# Substitutions in a nanobody against a PqqD family protein

The target is a PqqD family protein from Actinomycetota.

Target sequence: MSEREGPGPEPGLNTRVKRLAGIAWRIVDEEAVLVNVKQDEVIHLDPVGSFIWSKMDGQAPMQEIADAVVEEFEVDLETALEDALVFARRLLEQGAAEVVELE

Starting nanobody, numbered sequentially along the chain: EVQLLESGGGLVQAGDSLRLSCAASGRTRFIYLMGWFRQAPGKEREFVAAITWSSGNTYYADSVKGRFTISRDNAKNTVYLQMNSLKPEDTAIYYCAAVLLFSVITNFNEPDFDYWGQGTQVTVSS

Co-folded model of the target and the binder:
Amino acid sequence: MSEREGPGPEPGLNTRVKRLAGIAWRIVDEEAVLVNVKQDEVIHLDPVGSFIWSKMDGQAPMQEIADAVVEEFEVDLETALEDALVFARRLLEQGAAEVVELE
Amino acid sequence: EVQLLESGGGLVQAGDSLRLSCAASGRTRFIYLMGWFRQAPGKEREFVAAITWSSGNTYYADSVKGRFTISRDNAKNTVYLQMNSLKPEDTAIYYCAAVLLFSVITNFNEPDFDYWGQGTQVTVSS
């Protein structure tokens, strides 16, 4: 077990995050609305967060997603790296996404 | 890095209208959403209304629906709250607030908002 360590609520740049199947979502006007049907909760994401959310497929590490944010938006790399990780942590805390462990 | 400046508060009679303004300055290109909260004496700060910057979607607390209208002027980095049919229970300090990009918003609660103005007093006499 010591040879792998998935981050809990503290995602890093090598962390891979996957949207949970129980979350229904739509993007309207580049802004996602997420619905946690079991908890009857609605989550609103801004256009950058919606872009990040759309990329959370369990395959791309957060570094790759942050790089894509820089290319898509006029956001400097330091901001993209820092704020994408904070954003990911918030989604994990809300139960909208989960960390994918690699072996 | 974002500053918010409210104006337009005052003393009015029940049934009157009042328009609040909130001008944003600083790193305004990172604003996702702006809105208004209010705090009556002895009560907790409560959500009133919000508008998204690019899409223009609006959200209202049930207590103000049909009476208050939020709008924006992107060229002036300003949001407005048009308050009609004012009641004594609308008496409060009204705070402008802003949310930056990379946000997760659930219930428009106070912790969801990154920047706050100093507040403007609205007093509605009967």

All structures and outcomes here are computed predictions, with no experimental confirmation.

## Round 1: Y32->W, S55->I, T106->V

Modeling suggests that, with Y32->W, S55->I and T106->V, the binder gains affinity. In CDR1, Y32 lies against target L45, D46 and P47. The larger W32 gives up P47 but reaches H44 and hydrogen-bonds to E31. In CDR2, I55 trades serine's hydrogen bond to target E31 for packing on D29 and E31. In CDR3, V106 rests on target E41 and Q94, where threonine made only glancing contact.

Binder T52 and N57 also engage target E31, and binder N107 bonds to the target's D40 backbone. The broader contact plausibly helps, though no substitution can be credited alone. This variant becomes the parent sequence.

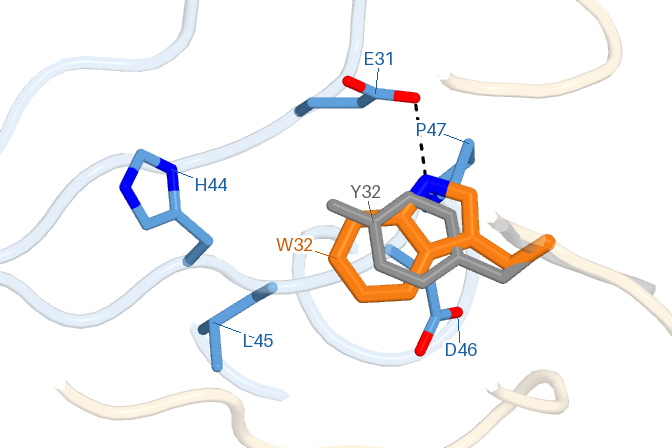
Y32->W beside target E31, H44 and P47, with the old side chain gray, the new one orange and target residues blue. Only one of the repeated predictions is pictured each time, with dashes for its possible hydrogen bonds; the text counts only contacts that most of the models share.

## Round 2: I55->K, L101->F, F102->S

If I had to sum up the prediction for I55->K, L101->F and F102->S in a word, it would be worse. Binder F102 fills a largely hydrophobic pocket formed by target V48, I52, V75, D83 and A84, whereas serine keeps only the backbone hydrogen bond to D46. F101 shifts from target V48 to P47, and K55 loses target E31. Reduced packing may explain the decline, and the parent sequence stays.

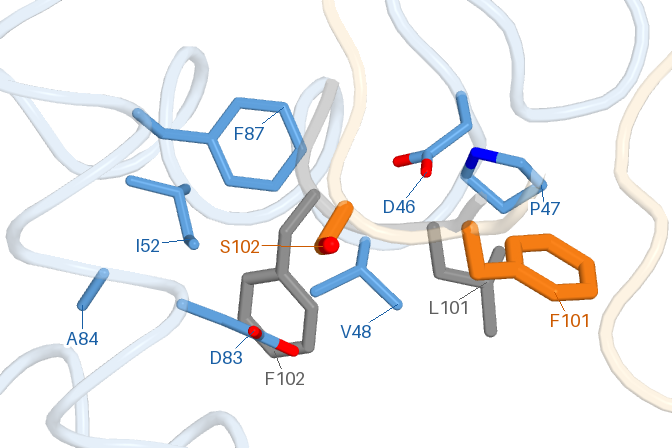
F102->S and L101->F near target D46, P47, V48 and I52.

## Round 3: T52->R, N57->H, L100->K

With T52->R, N57->H and L100->K applied, predicted binding is reduced. R52 gains a salt bridge to target E31 and a hydrogen bond to the D29 backbone. However, binder H57 and I55 both lose contact with E31, and K100 only grazes target D46, as leucine did. The new charge pair apparently cannot offset these losses, and nothing is carried forward.

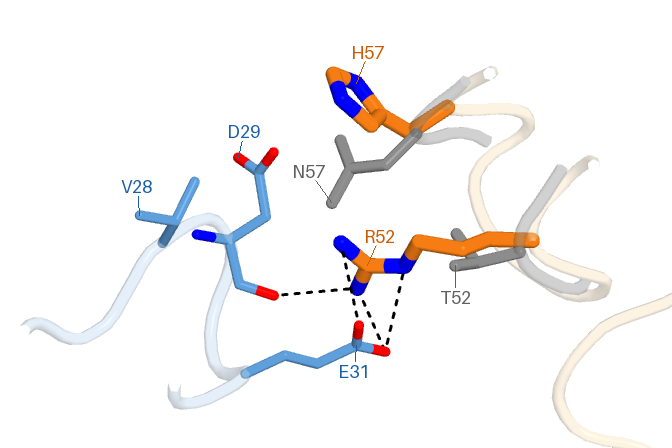
T52->R and N57->H near target V28, D29 and E31.

## Round 4: I55->S, F102->G, D112->N

The modeled grip of the I55->S, F102->G, D112->N variant neither tightens nor loosens appreciably. Glycine empties the pocket, and N112 loses the salt bridge to target R90. Meanwhile, binder S55, T52 and N57 gain hydrogen bonds to target D29, E31 and V28, respectively. These may compensate, so a filled pocket is not always required. The parent sequence is retained.

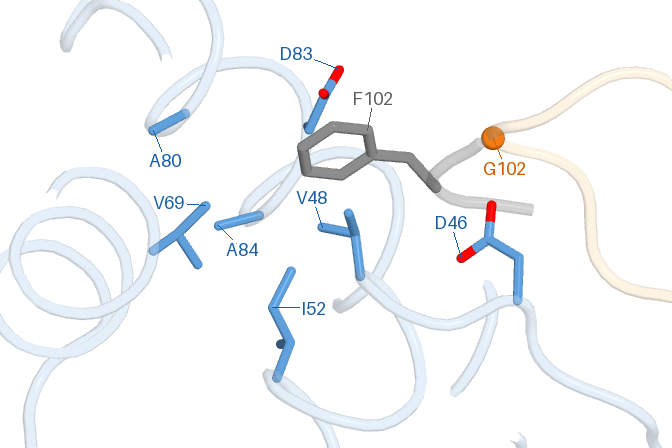
F102->G among target V48, I52, D83 and A84.

## Round 5: Y59->D, F102->Y, S103->L

Modeling suggests that, with Y59->D, F102->Y and S103->L, the binder loses much of its affinity. No reliable pose emerges, so only the old contacts offer clues. Aspartate removes the ring that lay on target H44, tyrosine brings a hydroxyl to a mostly nonpolar pocket, and leucine may crowd the backbone bond to target D46. The variant is dropped.

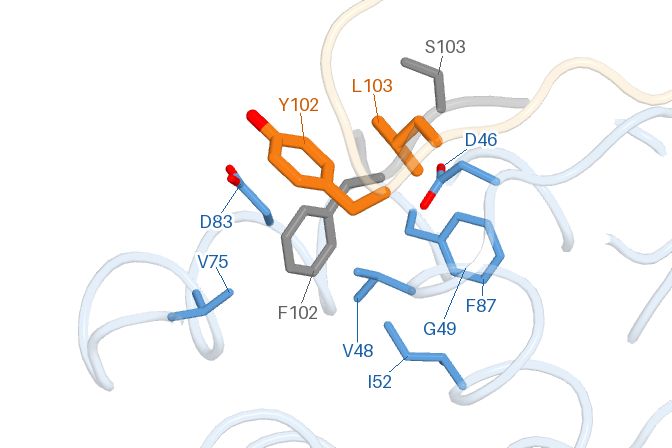
F102->Y and S103->L laid onto the parent pose, near target D46, V48 and I52.

## Round 6: Y59->M, L101->V, N107->A

In brief, the prediction for Y59->M, L101->V and N107->A is far worse. V101 still touches target D46 and V48, but M59 leaves target H44. A107 loses asparagine's hydrogen bonds to the target backbone at D40 and V42, and other contacts with target E31 and R90 disappear. The damage more likely comes from positions 59 and 107, though neither is tested alone. The parent sequence stands.

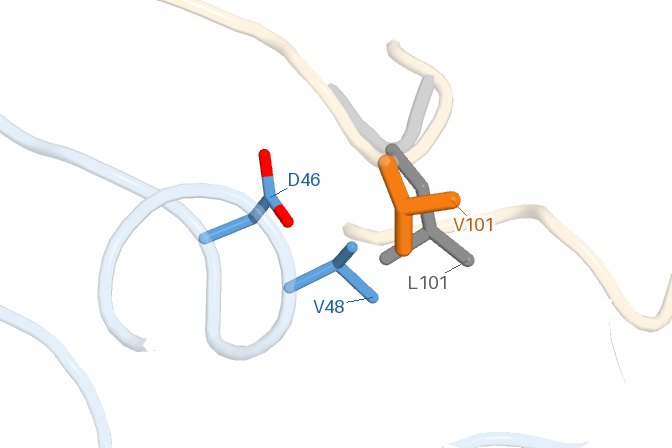
L101->V beside target D46 and V48.

## Round 7: F102->N, I105->V, N107->Q

With F102->N, I105->V and N107->Q applied, binding is expected to be greatly reduced. N102 hydrogen-bonds to target D83 but abandons the pocket's hydrophobic residues. V105 preserves the backbone pairing with target H44, while the longer Q107 holds target V42 and loses D40. Binder S103 also loses its bond to target D46. These losses may add up, and the variant is set aside.

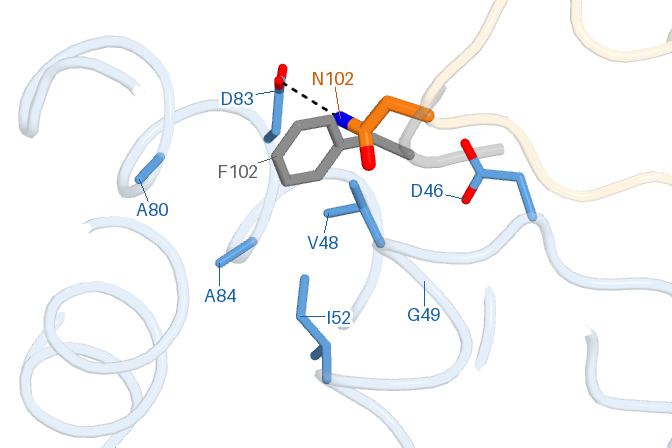
F102->N near target D46, V48, I52 and D83.

## Round 8: N57->I, L100->V, V104->P

The predicted grip of the N57->I, L100->V, V104->P variant loosens sharply, leaving its placement uncertain. In the parent sequence, which stays, V104 nestles among target L45, F87, R90 and L91. Proline restricts the backbone and could distort this stretch of CDR3. Isoleucine also cannot reproduce the side-chain hydrogen bonding of N57, whose partner is target E31.

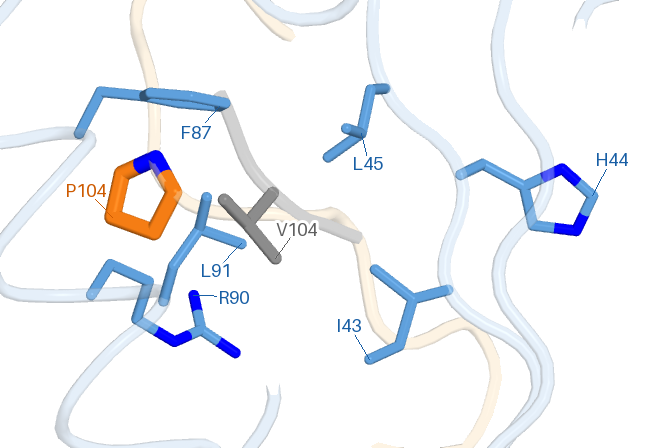
V104->P laid onto the parent pose, near target L45, F87, R90 and L91.

## Round 9: Y59->H, I105->T, F108->P

Modeling suggests that Y59->H, I105->T and F108->P together cost a great deal of affinity. All three original residues meet target H44, the two aromatics by packing and I105 through its backbone. Changing them at once may undo that cluster, but the complex is too uncertain to tell. None is kept.

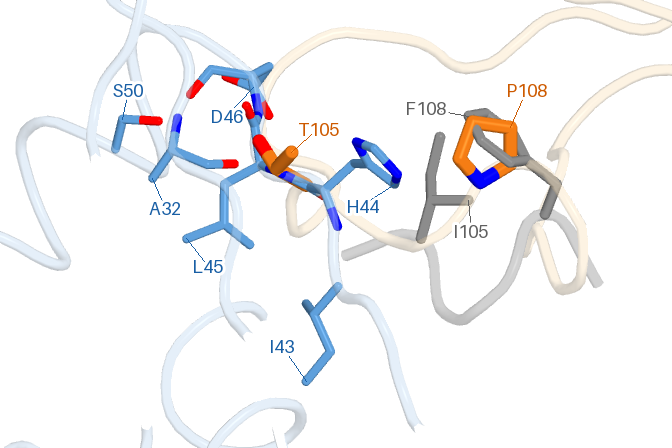
I105->T and F108->P laid onto the parent pose, near target I43, H44 and L45.

## Round 10: L101->F, S103->N, F108->I

My summary of the prediction for L101->F, S103->N and F108->I is much worse. Positions 101 and 103 both gain bulk beside target D46, and position 108 loses the ring that lay on target H44. Crowding and lost packing are possible causes, with no trustworthy pose to check them against. The parent sequence is unchanged.

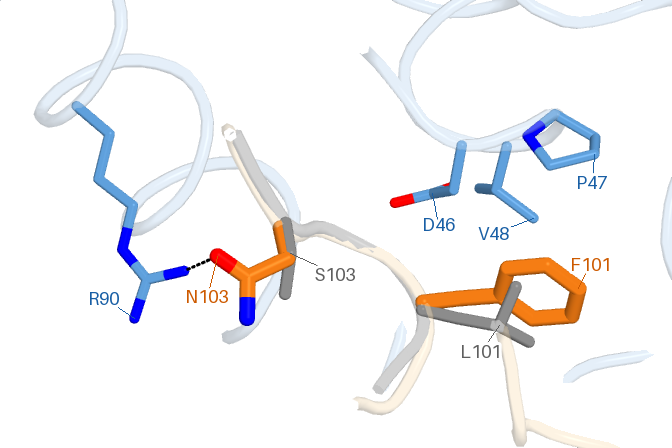
S103->N and L101->F with target D46, P47, V48 and R90.

## Round 11: N57->F, S103->L, I105->F

With N57->F, S103->L and I105->F applied, computed binding falls steeply, and no clear binding mode remains. F57 removes a polar partner of target E31. The larger residues at 103 and 105 may keep the CDR3 backbone from reaching target D46 and H44. The variant is discarded.

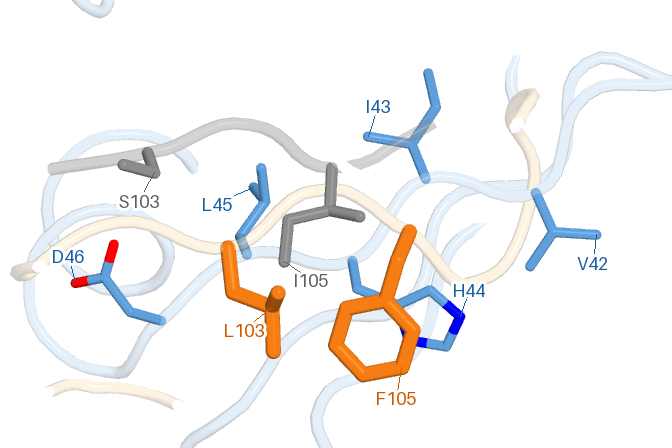
S103->L and I105->F laid onto the parent pose, along target V42 to D46.

## Round 12: F102->M, V104->D, V106->L

The modeled grip of the F102->M, V104->D, V106->L variant loosens greatly, and it cannot be placed with confidence. Aspartate would bring a charge against target L45, F87 and L91, which is probably costly even with R90 nearby. M102 and L106 also reshape side chains that packed on the target, so the cause is unresolved. The parent sequence stays.

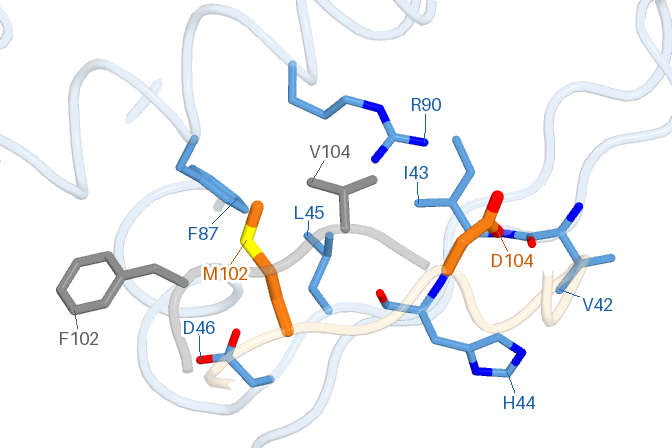
F102->M and V104->D laid onto the parent pose, near target L45, D46, F87 and R90.

## Round 13: F102->W, V106->I, F108->W

Modeling suggests that, with F102->W, V106->I and F108->W, the binder suffers a large loss of affinity. W102 still occupies the pocket, I106 still meets target E41 and Q94, and W108 stays on target H44. Yet binder S103 and V104 lose their backbone hydrogen bonds to target D46 and R90. The added bulk may displace the loop, and none of it is retained.

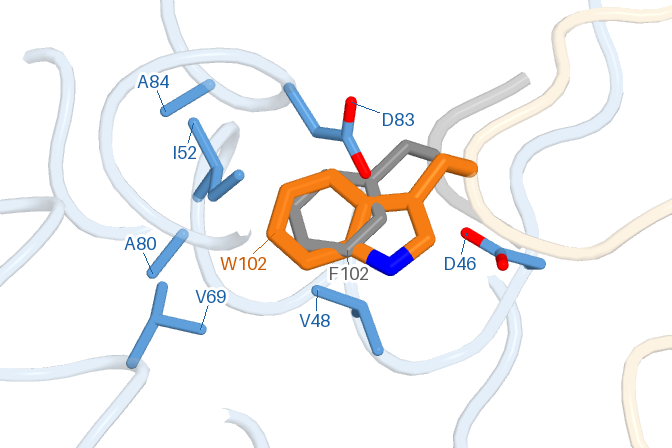
F102->W among target V48, I52, V69, A80 and A84.

## Round 14: T52->N, S103->R, V106->H

Summed up, the prediction for T52->N, S103->R and V106->H is far worse. Arginine may be too large where serine approaches target D46. N52 and H106 may fit poorly where smaller, branched residues packed on target E31 and E41, respectively. Without a dependable pose this is conjecture, and the parent sequence stands.

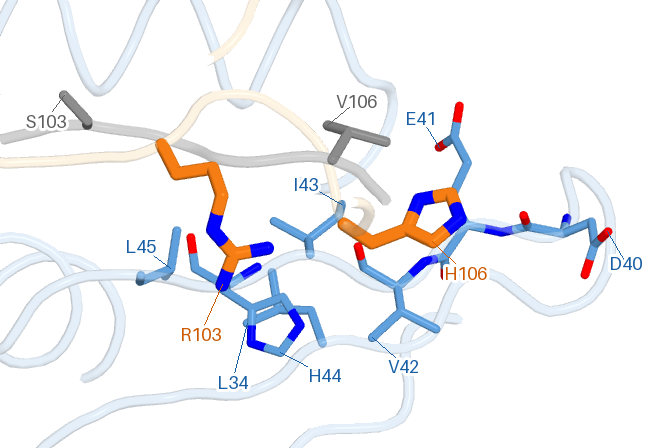
V106->H and S103->R laid onto the parent pose, along target D40 to L45.

## Round 15: R29->S, W53->R, I105->V

With R29->S, W53->R and I105->V applied, predicted binding is enhanced. Binder positions 29 and 53 make no stable target contact before or after, and V105 keeps the backbone pairing with target H44. The gains appear elsewhere: binder W32 reaches target P47, and binder S54 hydrogen-bonds to target E31. The substituted residues' own contacts do not explain the result, so the effect may be indirect. This variant becomes the parent sequence.

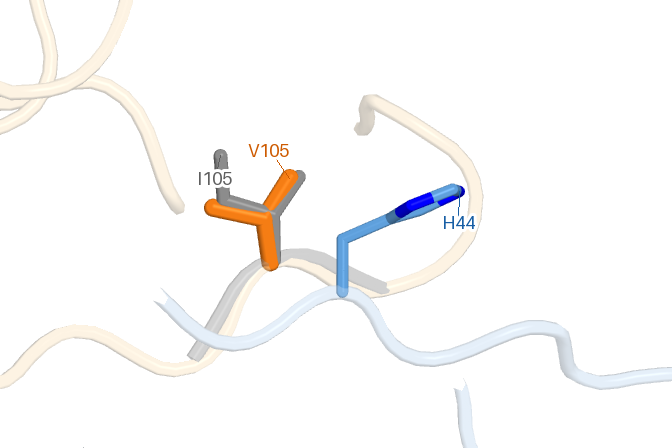
I105->V beside target H44.

## Round 16: T52->A, L100->A, N107->I

The predicted grip of the T52->A, L100->A, N107->I variant loosens greatly. I107 loses the hydrogen bonds to target D40 and V42, A52 only brushes target E31, and A100 gives up a marginal contact with target D46. Binder V104 and D112 also lose their polar links to target R90. The result fits an anchoring role for N107, as in rounds 6 and 7, and the variant is dropped.

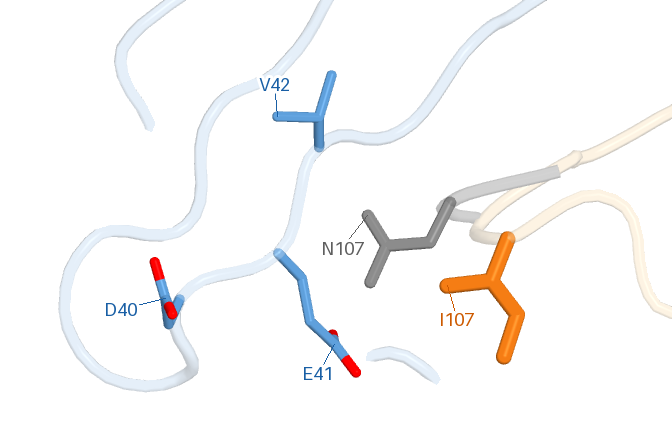
N107->I beside target D40, E41 and V42.

## The final design

The best design comes from round 15 and carries R29->S, Y32->W, W53->R, S55->I, I105->V and T106->V. It is predicted to bind far better than the starting nanobody, with a confidently modeled interface.

Final sequence: EVQLLESGGGLVQAGDSLRLSCAASGRTSFIWLMGWFRQAPGKEREFVAAITRSIGNTYYADSVKGRFTISRDNAKNTVYLQMNSLKPEDTAIYYCAAVLLFSVVVNFNEPDFDYWGQGTQVTVSS

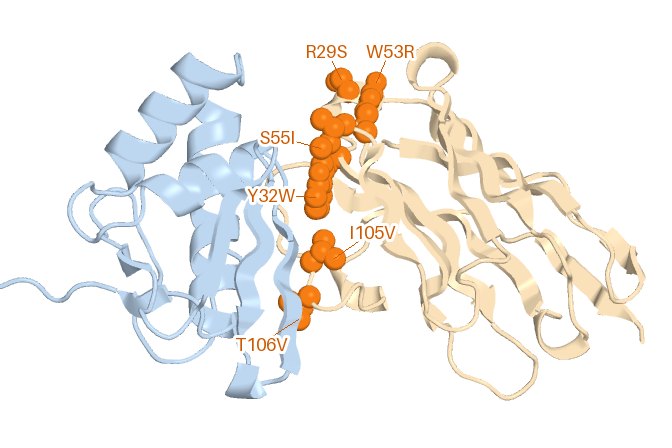
The final complex, with the target pale blue, the binder pale orange and side chains that differ from the start as orange spheres.

## What the predictions favor

Because substitutions come in threes, preferences at single positions are inferences. The predictions favor a CDR3 whose backbone hydrogen-bonds along target V42, H44 and D46. That arrangement goes with a small S103, compact hydrophobic valines at 104 to 106, and N107 reaching the target's D40 backbone. F102 fills the pocket by target V48 and I52, and D112 pairs with target R90, although one variant loses both at little predicted cost.

Around this core, the models favor aromatic W32, Y59 and F108 against target H44, and small, neutral polar T52, S54 and N57 around target E31. They disfavor variants that replace N107 or Y59, enlarge S103, put proline or a charge at 104, or add bulk at 102, 106 and 108 together.